A nanobody against an actinomycete DNA-binding protein

The target is a DNA-binding protein from Actinomycetes, or possibly one domain of it, and the binder is a nanobody. All the structures and changes in binding described here are computed rather than measured.

Target sequence: MTEDRAAVPPSDLTPRIGKVATRELAHHGYTRYEDLTRATAKELLAIHGVGPTSIRILGEELAERGSGFREG

Starting nanobody: QVQLQESGGGLVQAGGSLRLSCAASGRVSKNQNMGWYRQAPGKERELVATISSSGKTRYADSVRGRFTIARDNAKNTVYLQMNSLNPEDTAVYYCNAKYFNSATLRAIDYWGQGTQVTVSS

Predicted complex (target, then binder):
Amino acid sequence: MTEDRAAVPPSDLTPRIGKVATRELAHHGYTRYEDLTRATAKELLAIHGVGPTSIRILGEELAERGSGFREG
Amino acid sequence: QVQLQESGGGLVQAGGSLRLSCAASGRVSKNQNMGWYRQAPGKERELVATISSSGKTRYADSVRGRFTIARDNAKNTVYLQMNSLNPEDTAVYYCNAKYFNSATLRAIDYWGQGTQVTVSS
Repeated sequence: MTEDRAAVPPSDLTPRIGKVATRELAHHGYTRYEDLTRATAKELLAIHGVGPTSIRILGEELAERGSGFREG
Repeated sequence: QVQLQESGGGLVQAGGSLRLSCAASGRVSKNQNMGWYRQAPGKERELVATISSSGKTRYADSVRGRFTIARDNAKNTVYLQMNSLNPEDTAVYYCNAKYFNSATLRAIDYWGQGTQVTVSS
């Protein structure tokens, strides 16, 4: 059940990952690209609603910014 | 698998301009994002500018408005036009190519050997 106080901060992440992945990442504290550099791709894949397609897209976006997931 | 060669560095007076070049060779991929980084004596390497495989550019705040990154797809070459140089721009400038390998879930980096830029007062 979703509560009003369950609102998450706005996400800077690309809408190409879809609303579910955006919401689930935000609930786990990932709303900016710099947040993603603190996690490995495998850790993010473990989040419900975050799948291989989302990780591919985010990895590409990080690389465009000169960055990447945490090595692991 | 990708080799990067910087050129165009040198000594320039404050207020002057330089244009750095980075030629990529080997198995160059259109998915590669290119960038320039710099490292001044006693400081950590810092990002200067990036240009994505789609042509989107990004700049560090310290160089925005003074530096321009561009790419020439026909020559597999990336340029950094540096205007209004000041002594604080003195550093070794490194070219970088980066892409995300979705099969291995890893970012792959290639680095040049660097070119010295010295700005005298």

The site on the target takes in a helix running from about Ile55 to Arg65, the loop that follows it out to Glu71, and a neighbouring helical patch around Ala41. It mixes charged side chains with small or hydrophobic ones. Residues are numbered sequentially along each chain, not by an antibody scheme. Each variant is made from the template, the best design so far, and compared with it.

Would the nanobody be predicted to bind better or worse after Lys56Arg? Neither, it should be similar. Lys56, in CDR2, forms a salt bridge with the target's Glu64. Arginine keeps that bridge but also comes close to the like charge of the target's Arg16. Either basic side chain seems to serve, and the template keeps its lysine.

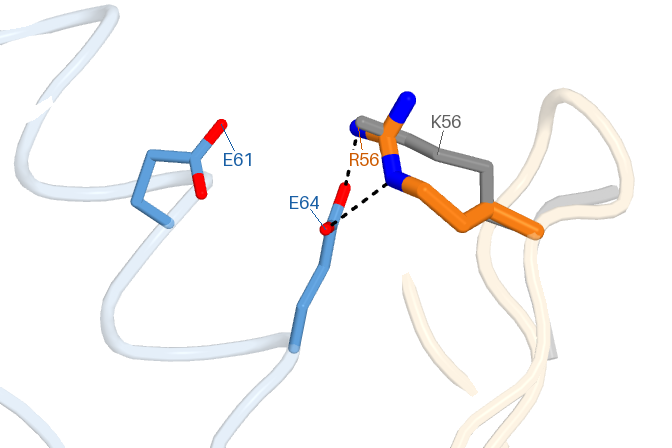
Lys56Arg near target Glu61 and Glu64, with the old binder laid onto the new pose, the old side chain gray, the new one orange and target residues blue. The close-ups each come from a single predicted structure, whose polar contacts are dashed; the text counts only contacts that most of the models share.

Does Lys98Asn weaken or strengthen the modelled association? It weakens it. Lys98, in CDR3, lies against the target's Ala63 and Gly66, where the helix ends. With asparagine the complex cannot be placed reliably. Lysine forms no salt bridge here, so the loss may be of its long hydrocarbon stem, which can reach a surface that a short amide cannot.

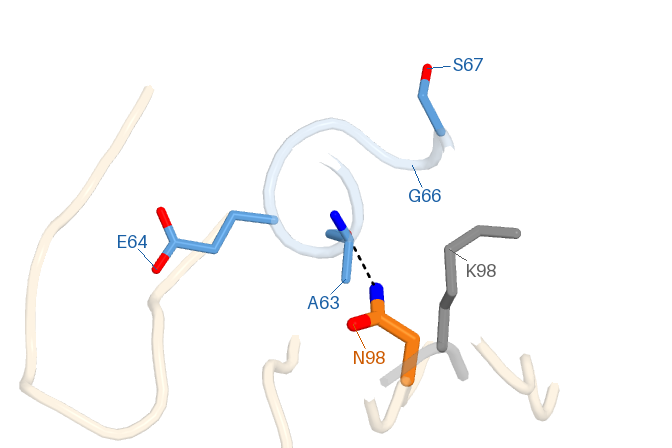
Lys98Asn with target Ala63, Glu64, Gly66 and Ser67.

If we make Ser102Asp, do we lose predicted affinity? Yes, it falls. Ser102, in CDR3, rests against the target's Arg56. An aspartate might seem a natural partner for that arginine, but the variant has no dependable binding pose. Perhaps the carboxylate cannot find a geometry that repays the cost of shedding its water.

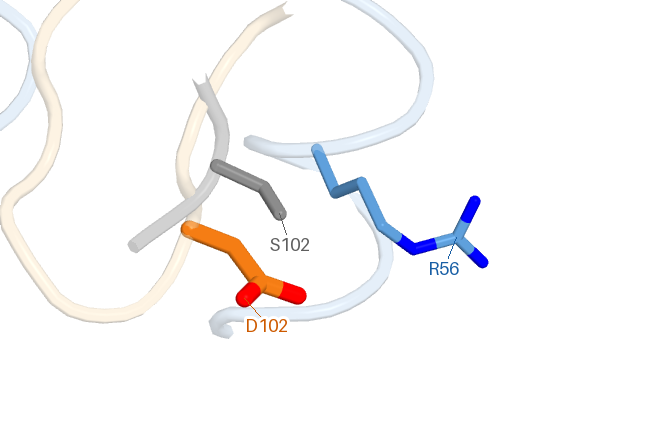
Ser102Asp beside target Arg56.

Is binding expected to be better or worse after Arg58Asn? Much worse. Arg58, in CDR2, packs against the target's Arg65 despite their shared positive charge. Asparagine removes that repulsion, yet leaves the docking uncertain. Arginines can stack through their flat guanidinium groups, and the packing here is probably worth more than the like charges cost.

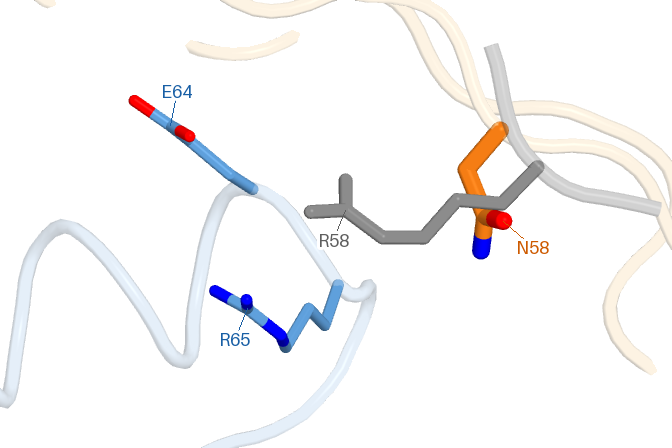
Arg58Asn near target Glu64 and Arg65.

Does Arg106Glu weaken or strengthen the computed association? It weakens it. Arg106, in CDR3, makes a salt bridge with Glu71 in the target's loop, and the glutamate variant settles into no convincing pose. Reversing the charge presumably forfeits the bridge and may set one acid against another.

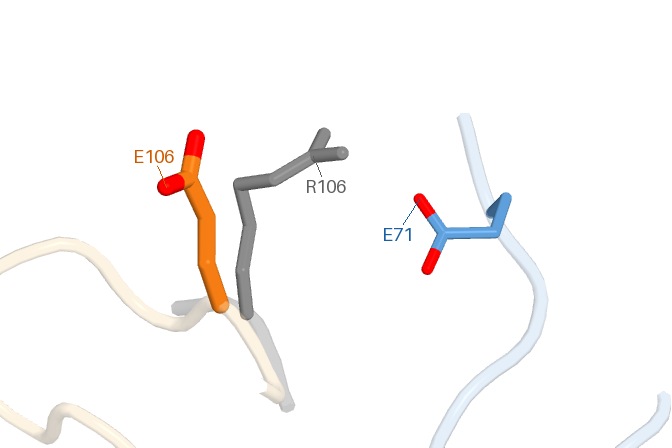
Arg106Glu beside target Glu71.

With Phe100Val, do we lose affinity in the model? Yes, a great deal. Phe100, in CDR3, sits against the target's Gly59 and Phe69. Glycine has no side chain, so it leaves room for a ring to lie close to the helix. Valine is hydrophobic too, but is probably too short to cover this patch, and no reliable complex emerges.

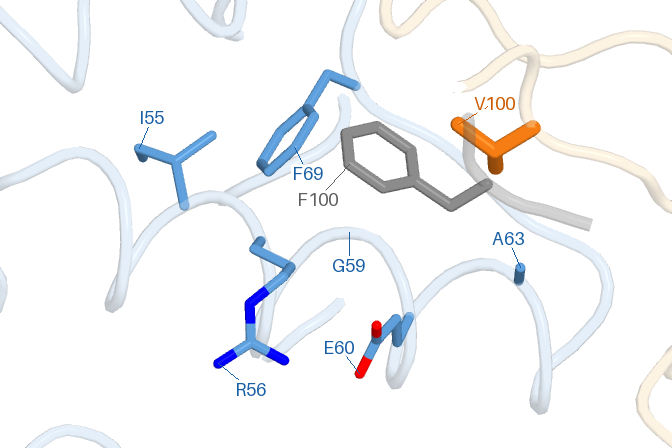
Phe100Val laid onto the earlier design's pose, among target Ile55, Arg56, Gly59, Glu60, Ala63 and Phe69.

Would predicted binding be better or worse after Phe100Trp? Worse, apparently. Tryptophan offers a larger aromatic surface to the same Gly59 and Phe69 patch, but the nanobody's placement becomes doubtful. Since smaller and larger side chains both lose ground, the space seems to call for a particular shape.

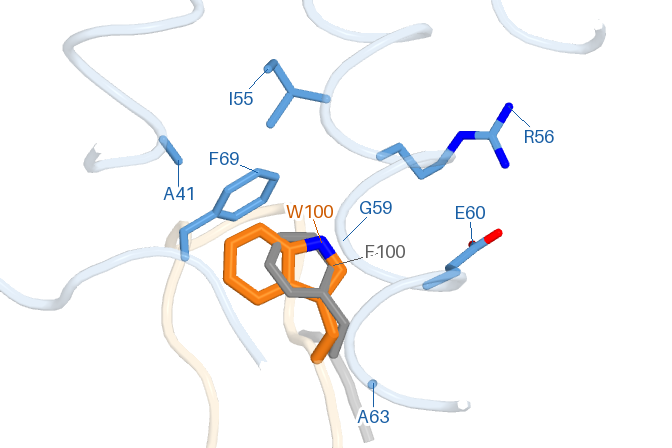
Phe100Trp among target Ala41, Ile55, Gly59, Ala63 and Phe69.

Does Phe100Tyr weaken or strengthen the predicted association? It weakens it sharply. Tyrosine adds only a hydroxyl to the ring that meets Gly59 and Phe69, yet no trustworthy pose remains. That polar tip may be crowded, or buried without a partner. Why it fares worse than the bulkier tryptophan is not clear from the contacts.

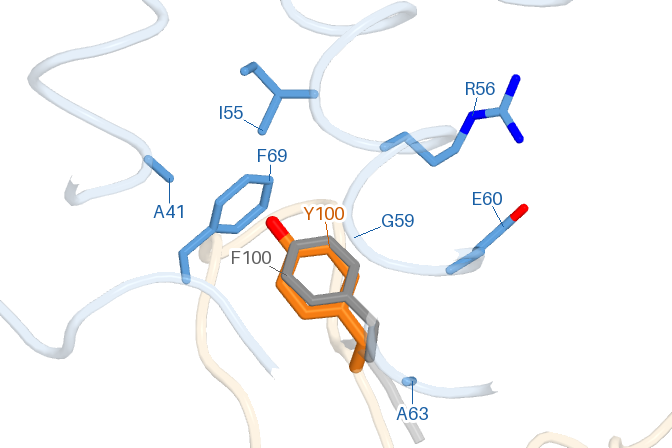
Phe100Tyr among target Ala41, Ile55, Gly59, Ala63 and Phe69.

If we make Arg106Tyr, should we expect to lose affinity? Yes, the prediction drops. Tyrosine could donate a hydrogen bond to the target's Glu71, but it cannot replace arginine's salt bridge, and the complex is again poorly defined. Both a neutral and an acidic replacement do worse, which suggests that this template relies on the charge pairing.

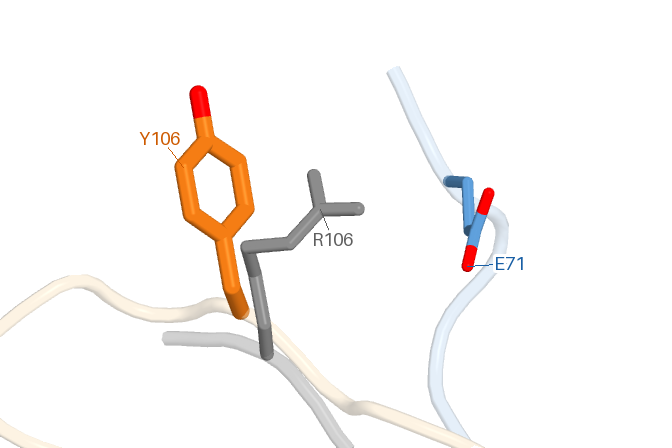
Arg106Tyr beside target Glu71.

Would the nanobody bind better or worse after Asn33Arg? Worse, by prediction. Asn33, in CDR1, nestles against the target's Ala63 and Glu64. Arginine could in principle pair with the glutamate, but the variant finds no clear way to dock. Its long side chain may not fit where the compact amide does.

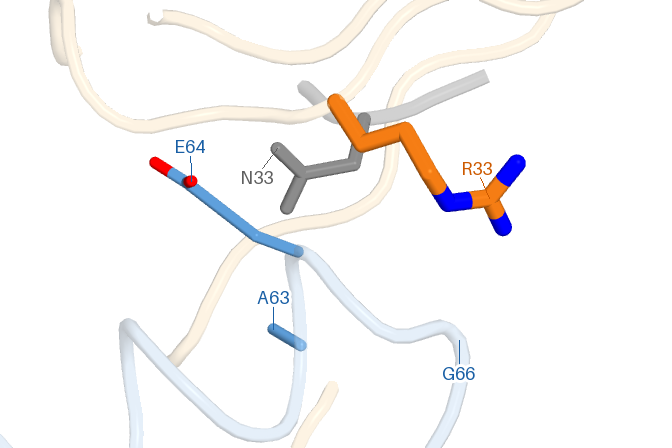
Asn33Arg near target Ala63, Glu64 and Gly66.

Does Ala107Asn weaken or strengthen the modelled association? It strengthens it greatly. Ala107, in CDR3, has no consistent contact with the target. Asparagine packs against the target's Gly68 and Glu71, hydrogen bonds to the backbone of Phe69, and bonds to Glu71 through both its side chain and its own backbone. An amide can donate and accept hydrogen bonds, which suits an exposed stretch of loop. The nanobody's Arg106 loses its salt bridge to Glu71, but the new bonds appear to more than compensate. This variant becomes the template.

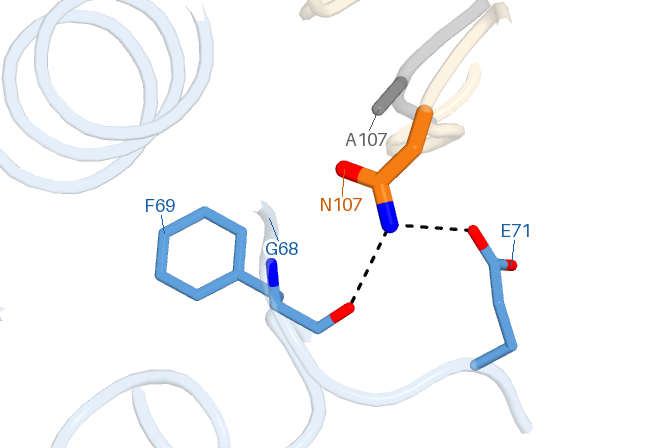
Ala107Asn with target Gly68, Phe69 and Glu71.

If we now make Asn107Asp, do we lose computed affinity? Yes, it falls steeply. Aspartate still touches the target's Gly68 and bonds to the Phe69 backbone, but the packing and hydrogen bonds with Glu71 are gone. The two side chains are nearly the same shape, so the likely cause is the exchange of a hydrogen bond donor for a negative charge next to a glutamate.

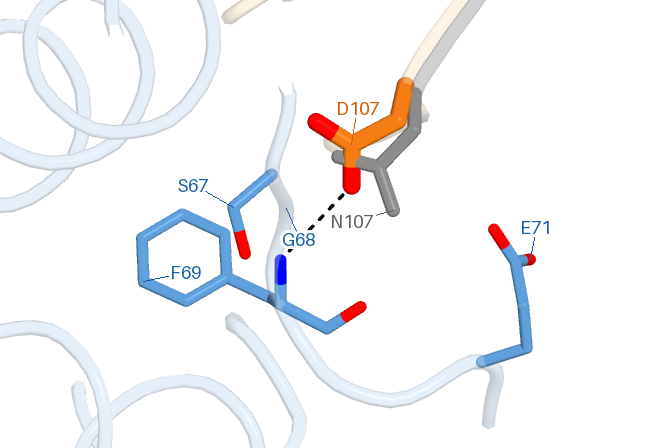
Asn107Asp with target Ser67, Gly68, Phe69 and Glu71.

Is binding predicted to be better or worse after Asn107Arg? Far worse. Arginine has the charge to complement Glu71, yet it only grazes the target's Ser67, Gly68, Phe69 and Glu71, and asparagine's hydrogen bonds disappear. The position seems to need a donor on a short side chain, held close to the loop.

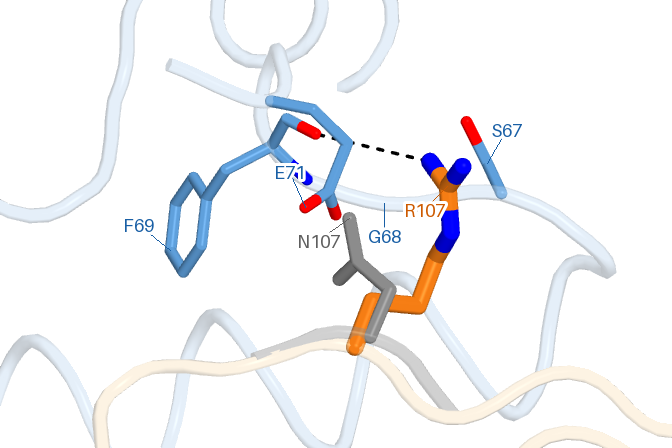
Asn107Arg with target Ser67, Gly68, Phe69 and Glu71.

Does Tyr99Arg weaken or strengthen the computed association? It strengthens it. This CDR3 position merely brushes the target's Ala63, whether it holds tyrosine or arginine, so its own contacts do not explain the gain. Its neighbour Phe100, however, now also packs against the target's Ala41, hinting at a small shift in how CDR3 sits. The substitution joins Asn107 in the template.

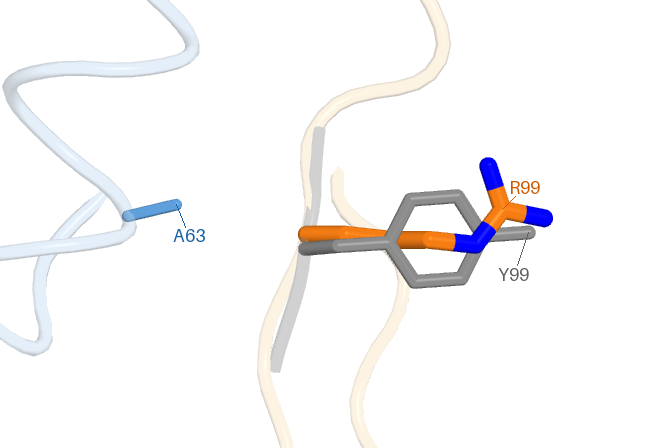
Tyr99Arg near target Ala63.

If we make Lys56Arg on this template, do we lose predicted affinity? No, it is kept at about the same level. Here Lys56 has no lasting contact with the target, while arginine forms a salt bridge with the target's Glu64. That brings no clear benefit, perhaps because an exposed ion pair gains little over contact with water. Lysine stays.

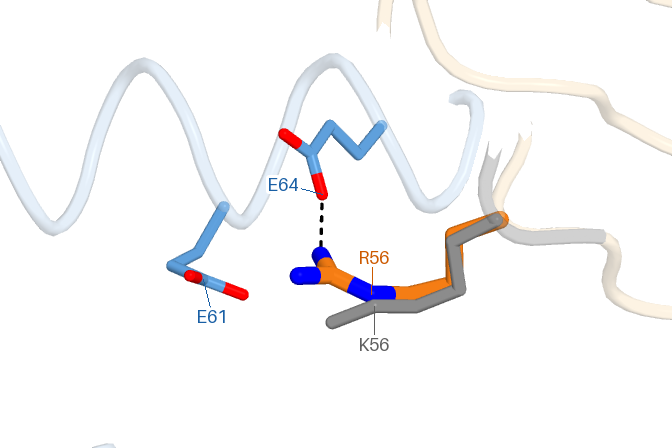
Lys56Arg near target Glu61 and Glu64.

Would modelled binding be better or worse after Asn33Asp? Much worse. Asn33 still rests on the target's Ala63 and Glu64, and with aspartate the pose can no longer be trusted. An acid beside Glu64 is probably repelled. Together with the arginine result, this points to a position that prefers a compact, uncharged side chain.

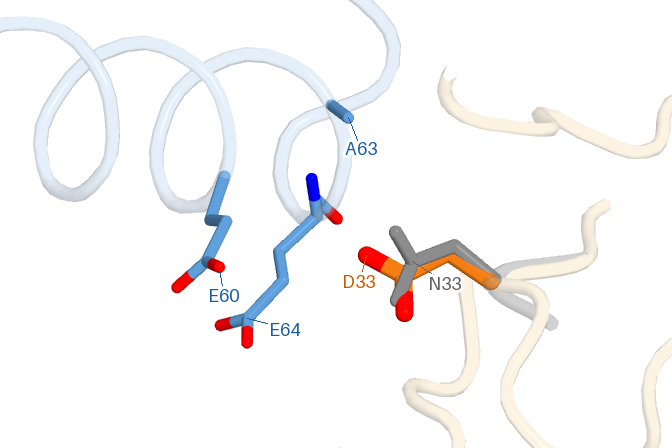
Asn33Asp laid onto the earlier design's pose, near target Glu60, Ala63 and Glu64.

The best design overall is Tyr99Arg+Ala107Asn. It is predicted to bind far better than the starting nanobody, and its interface is modelled with confidence.

Final nanobody: QVQLQESGGGLVQAGGSLRLSCAASGRVSKNQNMGWYRQAPGKERELVATISSSGKTRYADSVRGRFTIARDNAKNTVYLQMNSLNPEDTAVYYCNAKRFNSATLRNIDYWGQGTQVTVSS

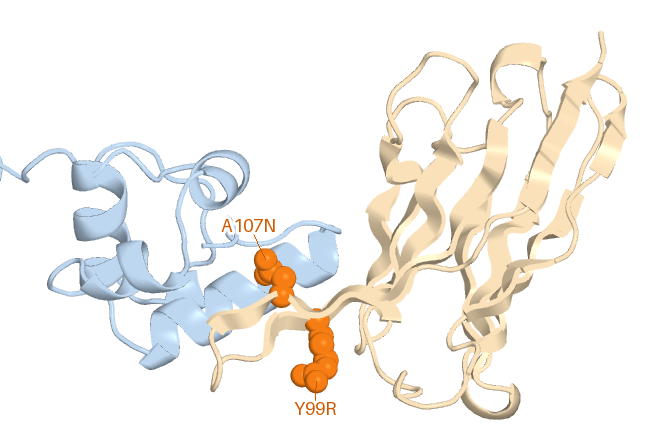
The whole final complex, with the target pale blue, the binder pale orange and the side chains that differ from the start shown as orange spheres.

What, then, does this target want from a binder? The predictions favor phenylalanine at nanobody position 100, settled among the target's Ala41, Ile55, Gly59 and Phe69, over valine, tryptophan or tyrosine. They favor asparagine at 107, hydrogen bonding to the target's Phe69 backbone and Glu71. Arginine at 99 also helps, apparently indirectly.

Along the target's helix, the predictions favor a small neutral Ser102 against Arg56, a compact amide at 33 against Ala63 and Glu64, and the long side chains of Lys98 at the helix end and Arg58 against Arg65. The nanobody's Tyr37 and Thr50 add hydrogen bonds to the target's backbone, though neither is varied. Position 56 takes lysine or arginine, and Arg106 is preferred at least while it bridges to Glu71.

The main thing to avoid is choosing residues by charge alone. Acids placed near the target's Glu64 or Glu71 lower predicted binding, but so do the seemingly complementary Asp102, Arg33 and Arg107. At this site the predictions favor side chains whose size and hydrogen bonding match the local surface.